# Side-chain swaps in a minibinder against ribosome-binding factor A

The target was ribosome-binding factor A from Candidatus Amoebophilus.

Target sequence: MNDSVKKMQKSSIILRNLREIFLHELANSFGNILVTVTSLYICDKTRVVKVYVSFMPSQNGPRMIKELEKHKSKIRGLLGKRLANKLRSIPELKFHLDNSIERAYHIEKLLNGFEVSLTKASISV

Starting binder sequence: DLKKQKKSVKEFIKIVKEFDDGDKEIKKDLIKFGRNFQLVLDQLEALEKLDEDSDDDDSLYEKFSNPEQLFQFVQYMNKLLKIVRKKKKKKK

Backbone model:
């Protein structure tokens, strides 16, 4: 009946523990770049968790995703240690770039470049 | 100061959520930006607390608290906030 509730609870547990792993165990693993887990999505059919991350500083996001993927087995192992009693199996992780900071920059540029505001830009025909 | 910045980000998100007349995609993106910045500030606060409990000379907070990047986030947030407040004021 409440498969969406179970999925949300699983997502919350995984999200919290991933954030703790990056804070406590991987803080020094990526040089001077802070890695922030912003959200995740569980793909039930493939048993993959899509993990969205942002970087500070945000330059070289695609390169940093490749660096993060090199640590995938370690991250999954650490997650397994934390969640052995709560999950039957630890899902595969796929890391994706969260571009929300770049999108906010783009919105700021649009608003400065046009008198079009946060109100209904070009929605009416 | 992290506390001041966290308060500012919370206010930014509140004002954006209350803005009824904006493009839904722009509103969604601004909320996501605010939440992302909030998470960054929470992480930095956690690292600051870890440094206080450690005898280690290497400060993780100082390593990751890039003042120039944080200042840019605050500037973007403040510019966007002025625009949103301006539109709310014109509705009256």
């Amino acid at each position: 009946m409440n498969d969406s509730v179970k999925k949300m609870q699983k997502s919350s547990i995984i999200l919290r523990n991933l954030r703790e792993i990056f804070l406590h165990e991987l803080a020094n693993s990526f040089g001077n770049i802070l890695v922030t887990v912003t959200s995740l999505y569980i793909c039930d059919k493939t048993r993959v968790v899509k993990v969205y991350v942002s970087f500070m500083p945000s330059q070289n996001g695609p390169r940093m995703i490749k660096e993060l993927e090199k640590h995938k087995s370690k991250i999954r192992g650490l997650l397994g240690k934390r969640l052995a009693n709560k999950l039957r199996s630890i899902p595969e992780l796929k890391f994706h770039l969260d571009n929300s900071i770049e999108r906010a920059y783009h919105i700021e540029k649009l608003l400065n470049g046009f008198e079009v505001s946060l109100t209904k830009a070009s929605i009416s025909v | 100061d992290l506390k001041k910045q966290k308060k500012s980000v919370k206010e930014f998100i509140k004002i954006v959520k209350e803005f009824d007349d904006g493009d839904k995609e722009i509103k969604k993106d601004l909320i996501k930006f605010g939440r992302n910045f909030q998470l960054v500030l929470d992480q930095l606060e956690a690292l600051e607390k870890l440094d206080e409990d450690s005898d280690d000379d290497d400060s993780l907070y100082e390593k990751f608290s890039n003042p120039e990047q944080l200042f840019q986030f605050v500037q973007y947030m403040n510019k966007l906030l002025k625009i949103v407040r301006k539109k709310k004021k014109k509705k009256k």

All structures, and all judgements of how a swap affected binding, were computed rather than measured.

Step 1. K87T, in helix 4 of the binder, was predicted to leave binding about the same. The lysine had only grazed target L118 and T119, and the shorter threonine still grazed L118. Such light contact suggested that the length and charge of this side chain contributed little. The starting design remained the running best.

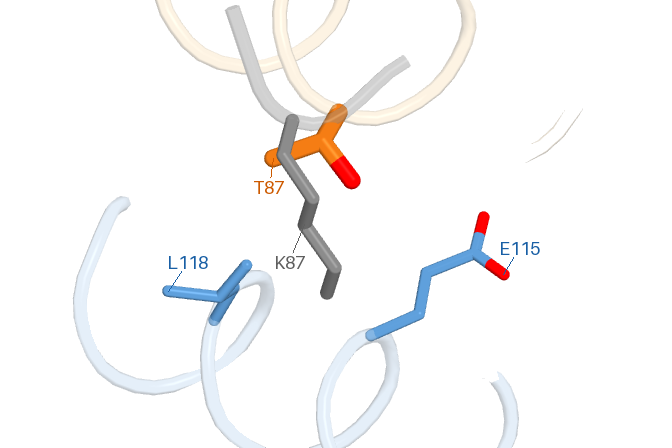
K87T near target E115 and L118, with the old binder laid onto the new pose, the old side chain in gray, the new one in orange and target residues in blue. The close-ups each come from a single predicted structure, whose polar contacts are dashed; the text counts only contacts that most of the models share.

Step 2. Y76R, also in helix 4, was predicted to strengthen binding. The tyrosine had rested against target Y105. Arginine kept that contact, added one with target A104 and formed a salt bridge with target E108. Its flexible stem and charged tip suited a helix offering both nonpolar surface and an acid, but the gain could have come from removing a poorly suited aromatic ring rather than from the new charge pair. Y76R was carried forward into the running best.

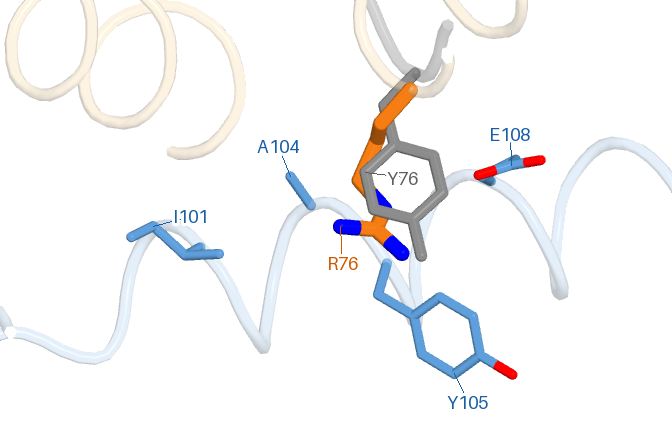
Y76R beside target I101, A104, Y105 and E108.

Step 3. K90R, near the end of helix 4, made no appreciable difference to predicted binding. The lysine had no lasting contact with the target, whereas arginine formed a salt bridge with target E115. A charge pair at the edge of an interface competes with water and restrains two mobile side chains, which may be why this one brought no gain. The swap was not kept.

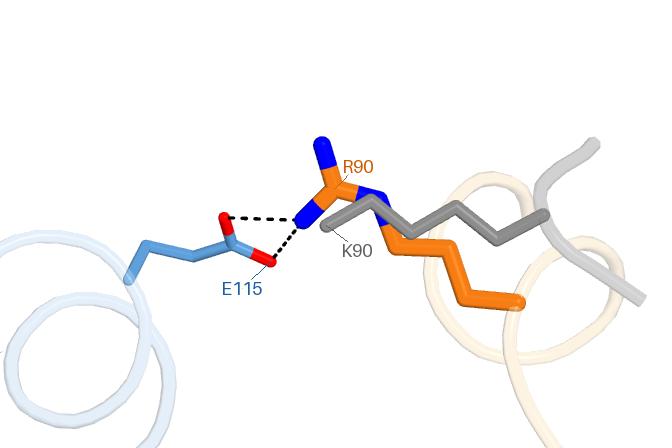
K90R with target E115.

Step 4. E62K reversed a charge in helix 3, and predicted binding was essentially unchanged. Neither the glutamate nor the lysine held a contact with the target, so the position probably lay too far from its surface for the charge to matter. The running best kept E62.

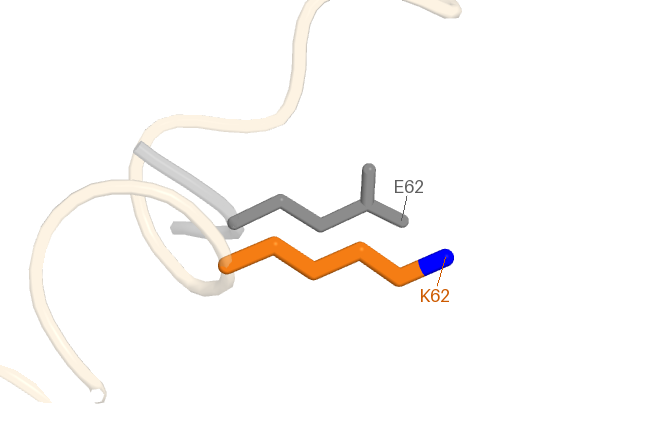
E62K, with no target residue close enough to be drawn.

Step 5. L39M, in helix 2, was predicted to preserve binding. Leucine had sat against target R19 and T38, while methionine only brushed R19, T36, V37 and T38. Elsewhere, binder N36 gained a hydrogen bond to target D98, binder V40 met target T36, and binder L44 met target M56. These additions may have offset the looser fit of a side chain that was still nonpolar. Leucine stayed.

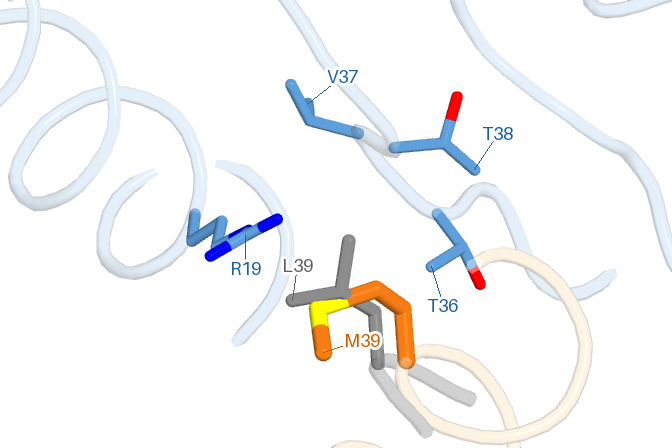
L39M alongside target R19, T36, V37 and T38.

Step 6. F64N, in helix 3, was predicted to weaken binding greatly. The phenylalanine ring had covered target A27, N32, I33 and L34, and the small, polar asparagine held on to none of them. Binder N36 also traded its hydrogen bond with target S54 for one with D98, and binder V40 gained contact with target T36. The loss of broad packing by the ring was the likeliest cause, and the swap was discarded.

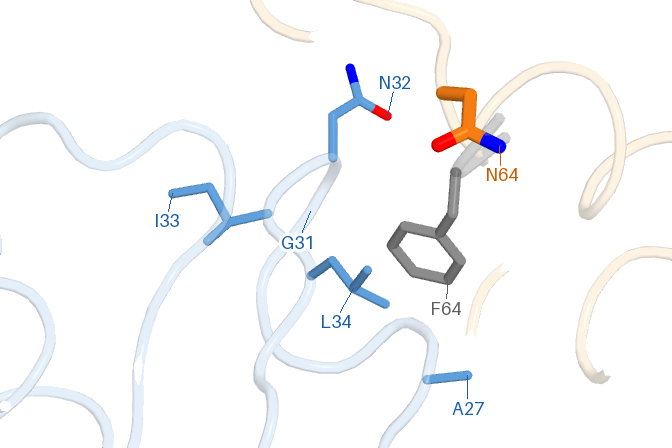
F64N with target A27, G31, N32, I33 and L34.

Step 7. L39N was predicted to weaken binding. In place of leucine's packing against target R19 and T38, asparagine made hydrogen bonds to R19 and the backbone of T38, and binder V40 picked up target T36. Since methionine had been tolerated here, the position seemed to prefer a nonpolar side chain. An amide must give up bonds to water to bond with a protein, so its new partners need not repay lost packing. The running best retained L39.

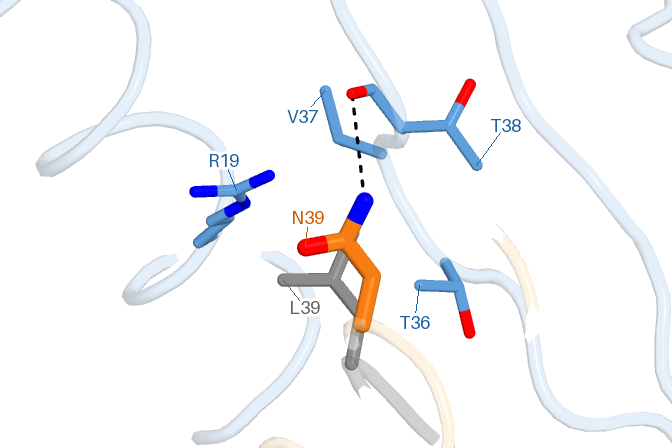
L39N alongside target R19, T36, V37 and T38.

Step 8. With I83Y, in helix 4, predicted binding held level. Both side chains lay against target L111 and N112, and tyrosine added a hydrogen bond to N112. The site apparently had room for a ring, but isoleucine may already have supplied the useful packing. The swap was not carried forward.

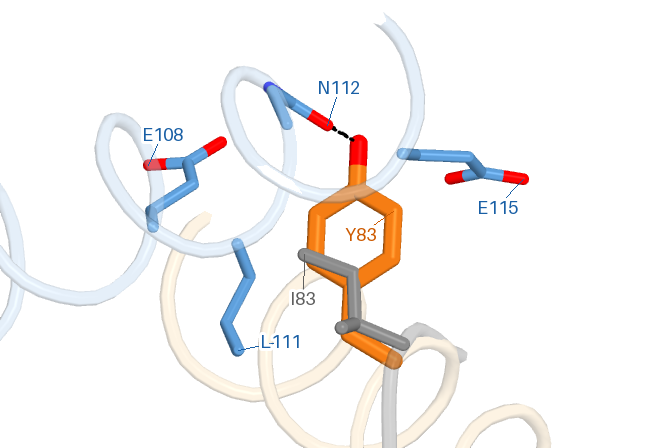
I83Y near target E108, L111, N112 and E115.

Step 9. R76V was predicted neither to strengthen nor to weaken binding appreciably. Valine kept the contacts with target A104 and Y105 but lost the salt bridge to E108. Contacts of binder F64 with target A27 and of binder Q69 with target M56 also disappeared. That a small, uncharged residue matched arginine suggested that the salt bridge was dispensable, and that step 2 had owed more to replacing tyrosine with something that fitted against A104 and Y105. R76 stayed in the running best.

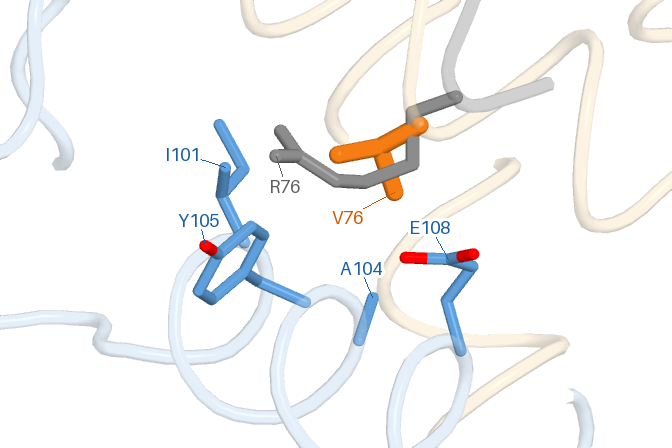
R76V beside target I101, A104, Y105 and E108.

Step 10. The helix 2 swap N36H was predicted to strengthen binding. Asparagine had touched target T38 and made hydrogen bonds to S54 and S100. Histidine kept all of these, adding a hydrogen bond to target D98 and packing against I101. Its ring offers both polar nitrogens and a flat face, which plausibly suited this mixed site. Farther away, binder N66 gained contact with target M56, and binder Q69 bonded to the backbone of target S58. The running best now carried N36H/Y76R.

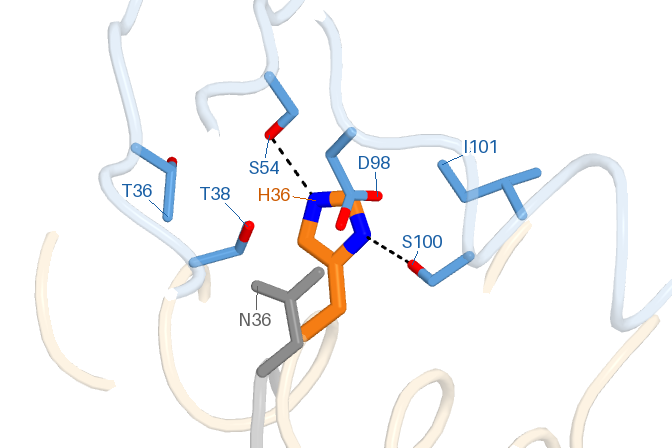
N36H among target T36, T38, S54, D98, S100 and I101.

Step 11. F64Y left predicted binding about where it was. Tyrosine preserved the ring's contacts with target N32, I33 and L34, and added hydrogen bonds to N28 and the backbones of A27 and G31. Binder Q69 also gained a hydrogen bond to target S58. Taken with F64N, this suggested that the ring's packing mattered and extra polar contacts added little. Phenylalanine was retained.

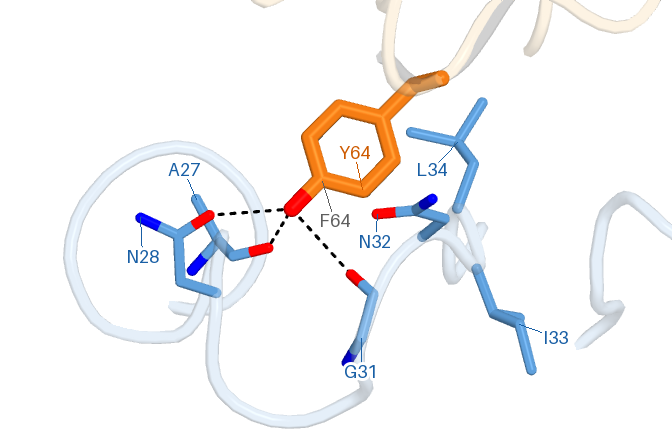
F64Y with target A27, N28, G31, N32, I33 and L34.

Step 12. F33Y, in helix 2, was neutral for predicted binding. Tyrosine lay against target I101 and A104 just as phenylalanine had, and its hydroxyl found no bonding partner on the target. The shared ring presumably did the same work in both designs, and the running best was unchanged.

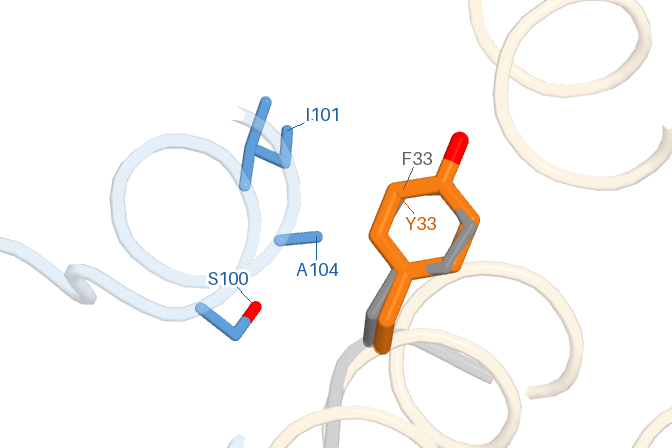
F33Y next to target S100, I101 and A104.

Step 13. F33N was predicted to weaken binding sharply. The ring's packing against target I101 and A104 was gone, and asparagine only skimmed S100, I107 and L110. Nearby, binder I26 and L30 lost target I107, and binder D29 no longer leaned on target R103. New contacts from binder L50, L60 and K63 to target L23, A27 and G31, respectively, did not compensate. The ring thus appeared to hold this stretch of helix 2 against the target helix, and F33 stayed.

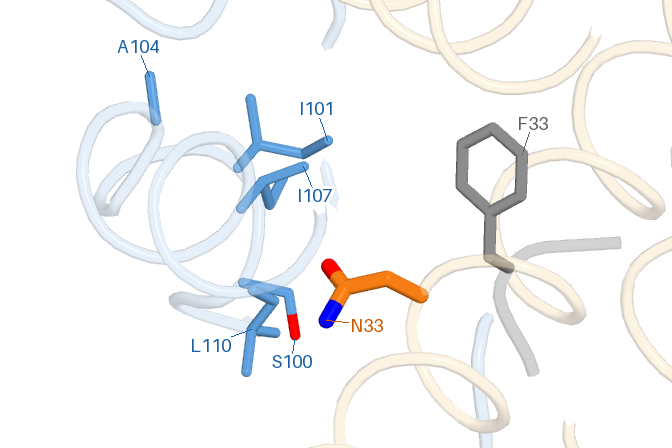
F33N with target S100, I101, A104, I107 and L110.

Step 14. L44M, farther along helix 2, had no clear effect on predicted binding. Leucine and methionine each made only glancing contact with target L34 and M56. Exchanging similarly sized nonpolar residues probably changed little of the surface offered to the target. The swap was set aside.

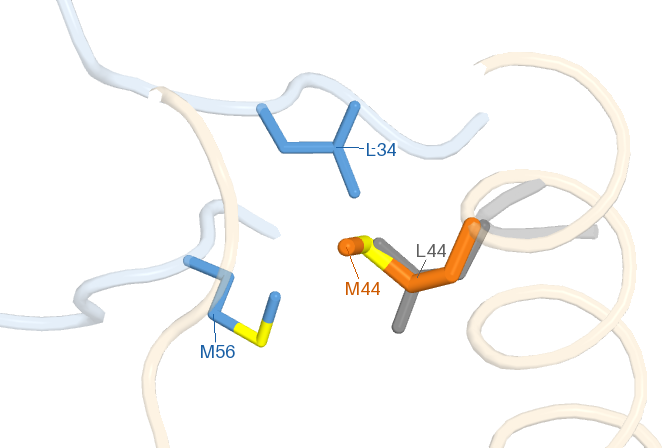
L44M near target L34 and M56.

Step 15. K79W, in helix 4, was predicted to weaken binding. Lysine had both lain against target E108 and formed a salt bridge with it, whereas tryptophan kept only the packing. Binder I83 also lost contact with E108, although binder K86 gained a salt bridge to target E115. A bulky, neutral ring was probably a poorer neighbor for the glutamate, but this swap could not separate lost charge from added size. The running best kept K79.

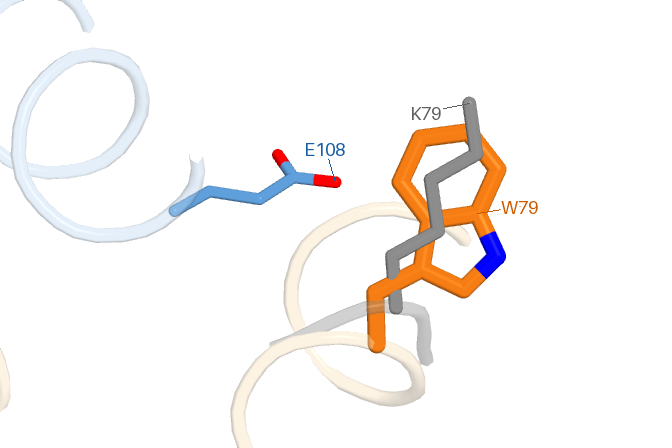
K79W with target E108.

Step 16. After V40I, in helix 2, predicted binding was much the same. Both residues rested on target M56, so the extra carbon reached no new partner. Binder F33 lost its contact with target I101 at no evident cost, which the contacts alone did not explain. Valine was retained.

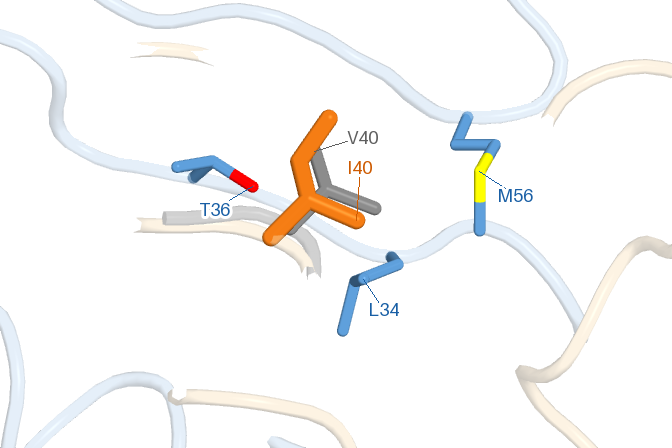
V40I beside target L34, T36 and M56.

Step 17. R76Y, which restored the starting residue in the presence of H36, was predicted to weaken binding by a large margin. Tyrosine touched target A104 and E108 and bonded to the backbone of A104, but arginine's contact with Y105 and salt bridge to E108 were lost. Binder I83 also lost target E108. Because valine had managed without the salt bridge, an awkward fit of the rigid ring was the more consistent explanation, though the contacts did not account for the size of the drop. R76 was kept.

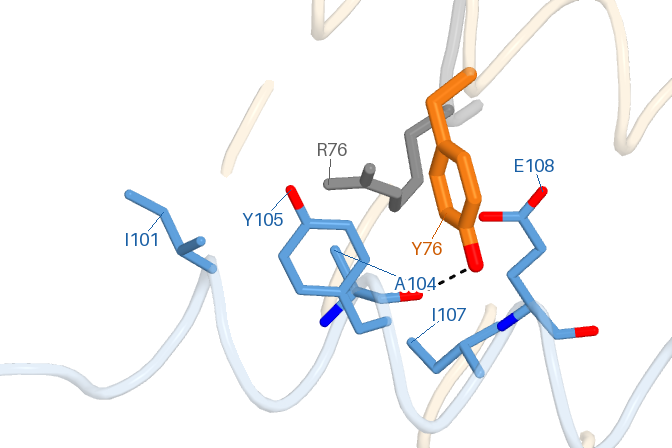
R76Y with target I101, A104, Y105, I107 and E108.

The best design overall was N36H/Y76R. Together these swaps were predicted to strengthen binding greatly over the starting design, and the interface was modelled with confidence.

Final binder sequence: DLKKQKKSVKEFIKIVKEFDDGDKEIKKDLIKFGRHFQLVLDQLEALEKLDEDSDDDDSLYEKFSNPEQLFQFVQRMNKLLKIVRKKKKKKK

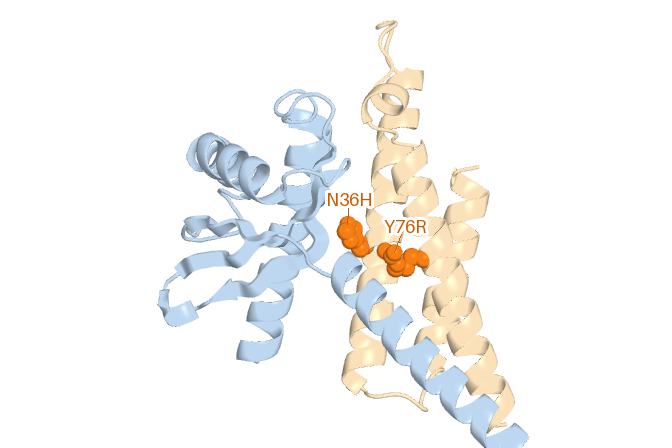
The final complex, with the target in pale blue, the binder in pale orange and the side chains changed by N36H/Y76R as orange spheres.

Against this target, the predictions favored aromatic rings at binder positions 33 and 64, the first against target I101 and A104 and the second across target N32, I33 and L34. Phenylalanine or tyrosine served at either. At binder position 36 they favored histidine, which bonded to target S54, D98 and S100 while packing against T38 and I101. Binder position 39 did best with nonpolar leucine or methionine. Along helix 4, the predictions favored arginine or valine at 76, against target A104 and Y105, and lysine over tryptophan at 79, beside target E108.

Other contacts in the final model were never tested by a swap. Among them, binder I26 and L30 covered target I107, binder D29 paired with target R103, binder Q43 bonded to the target strand at V35 and T36, and binder A46 and L47 lay against target L23.

The predictions argued against asparagine at binder positions 33, 39 and 64, tyrosine at 76 and tryptophan at 79. They gave no clear reward for extra hydrogen bonds at 64 or 83, or for an outlying salt bridge at 90. Overall, they favored keeping the nonpolar packing intact, and did not favor polar contacts gained at its expense.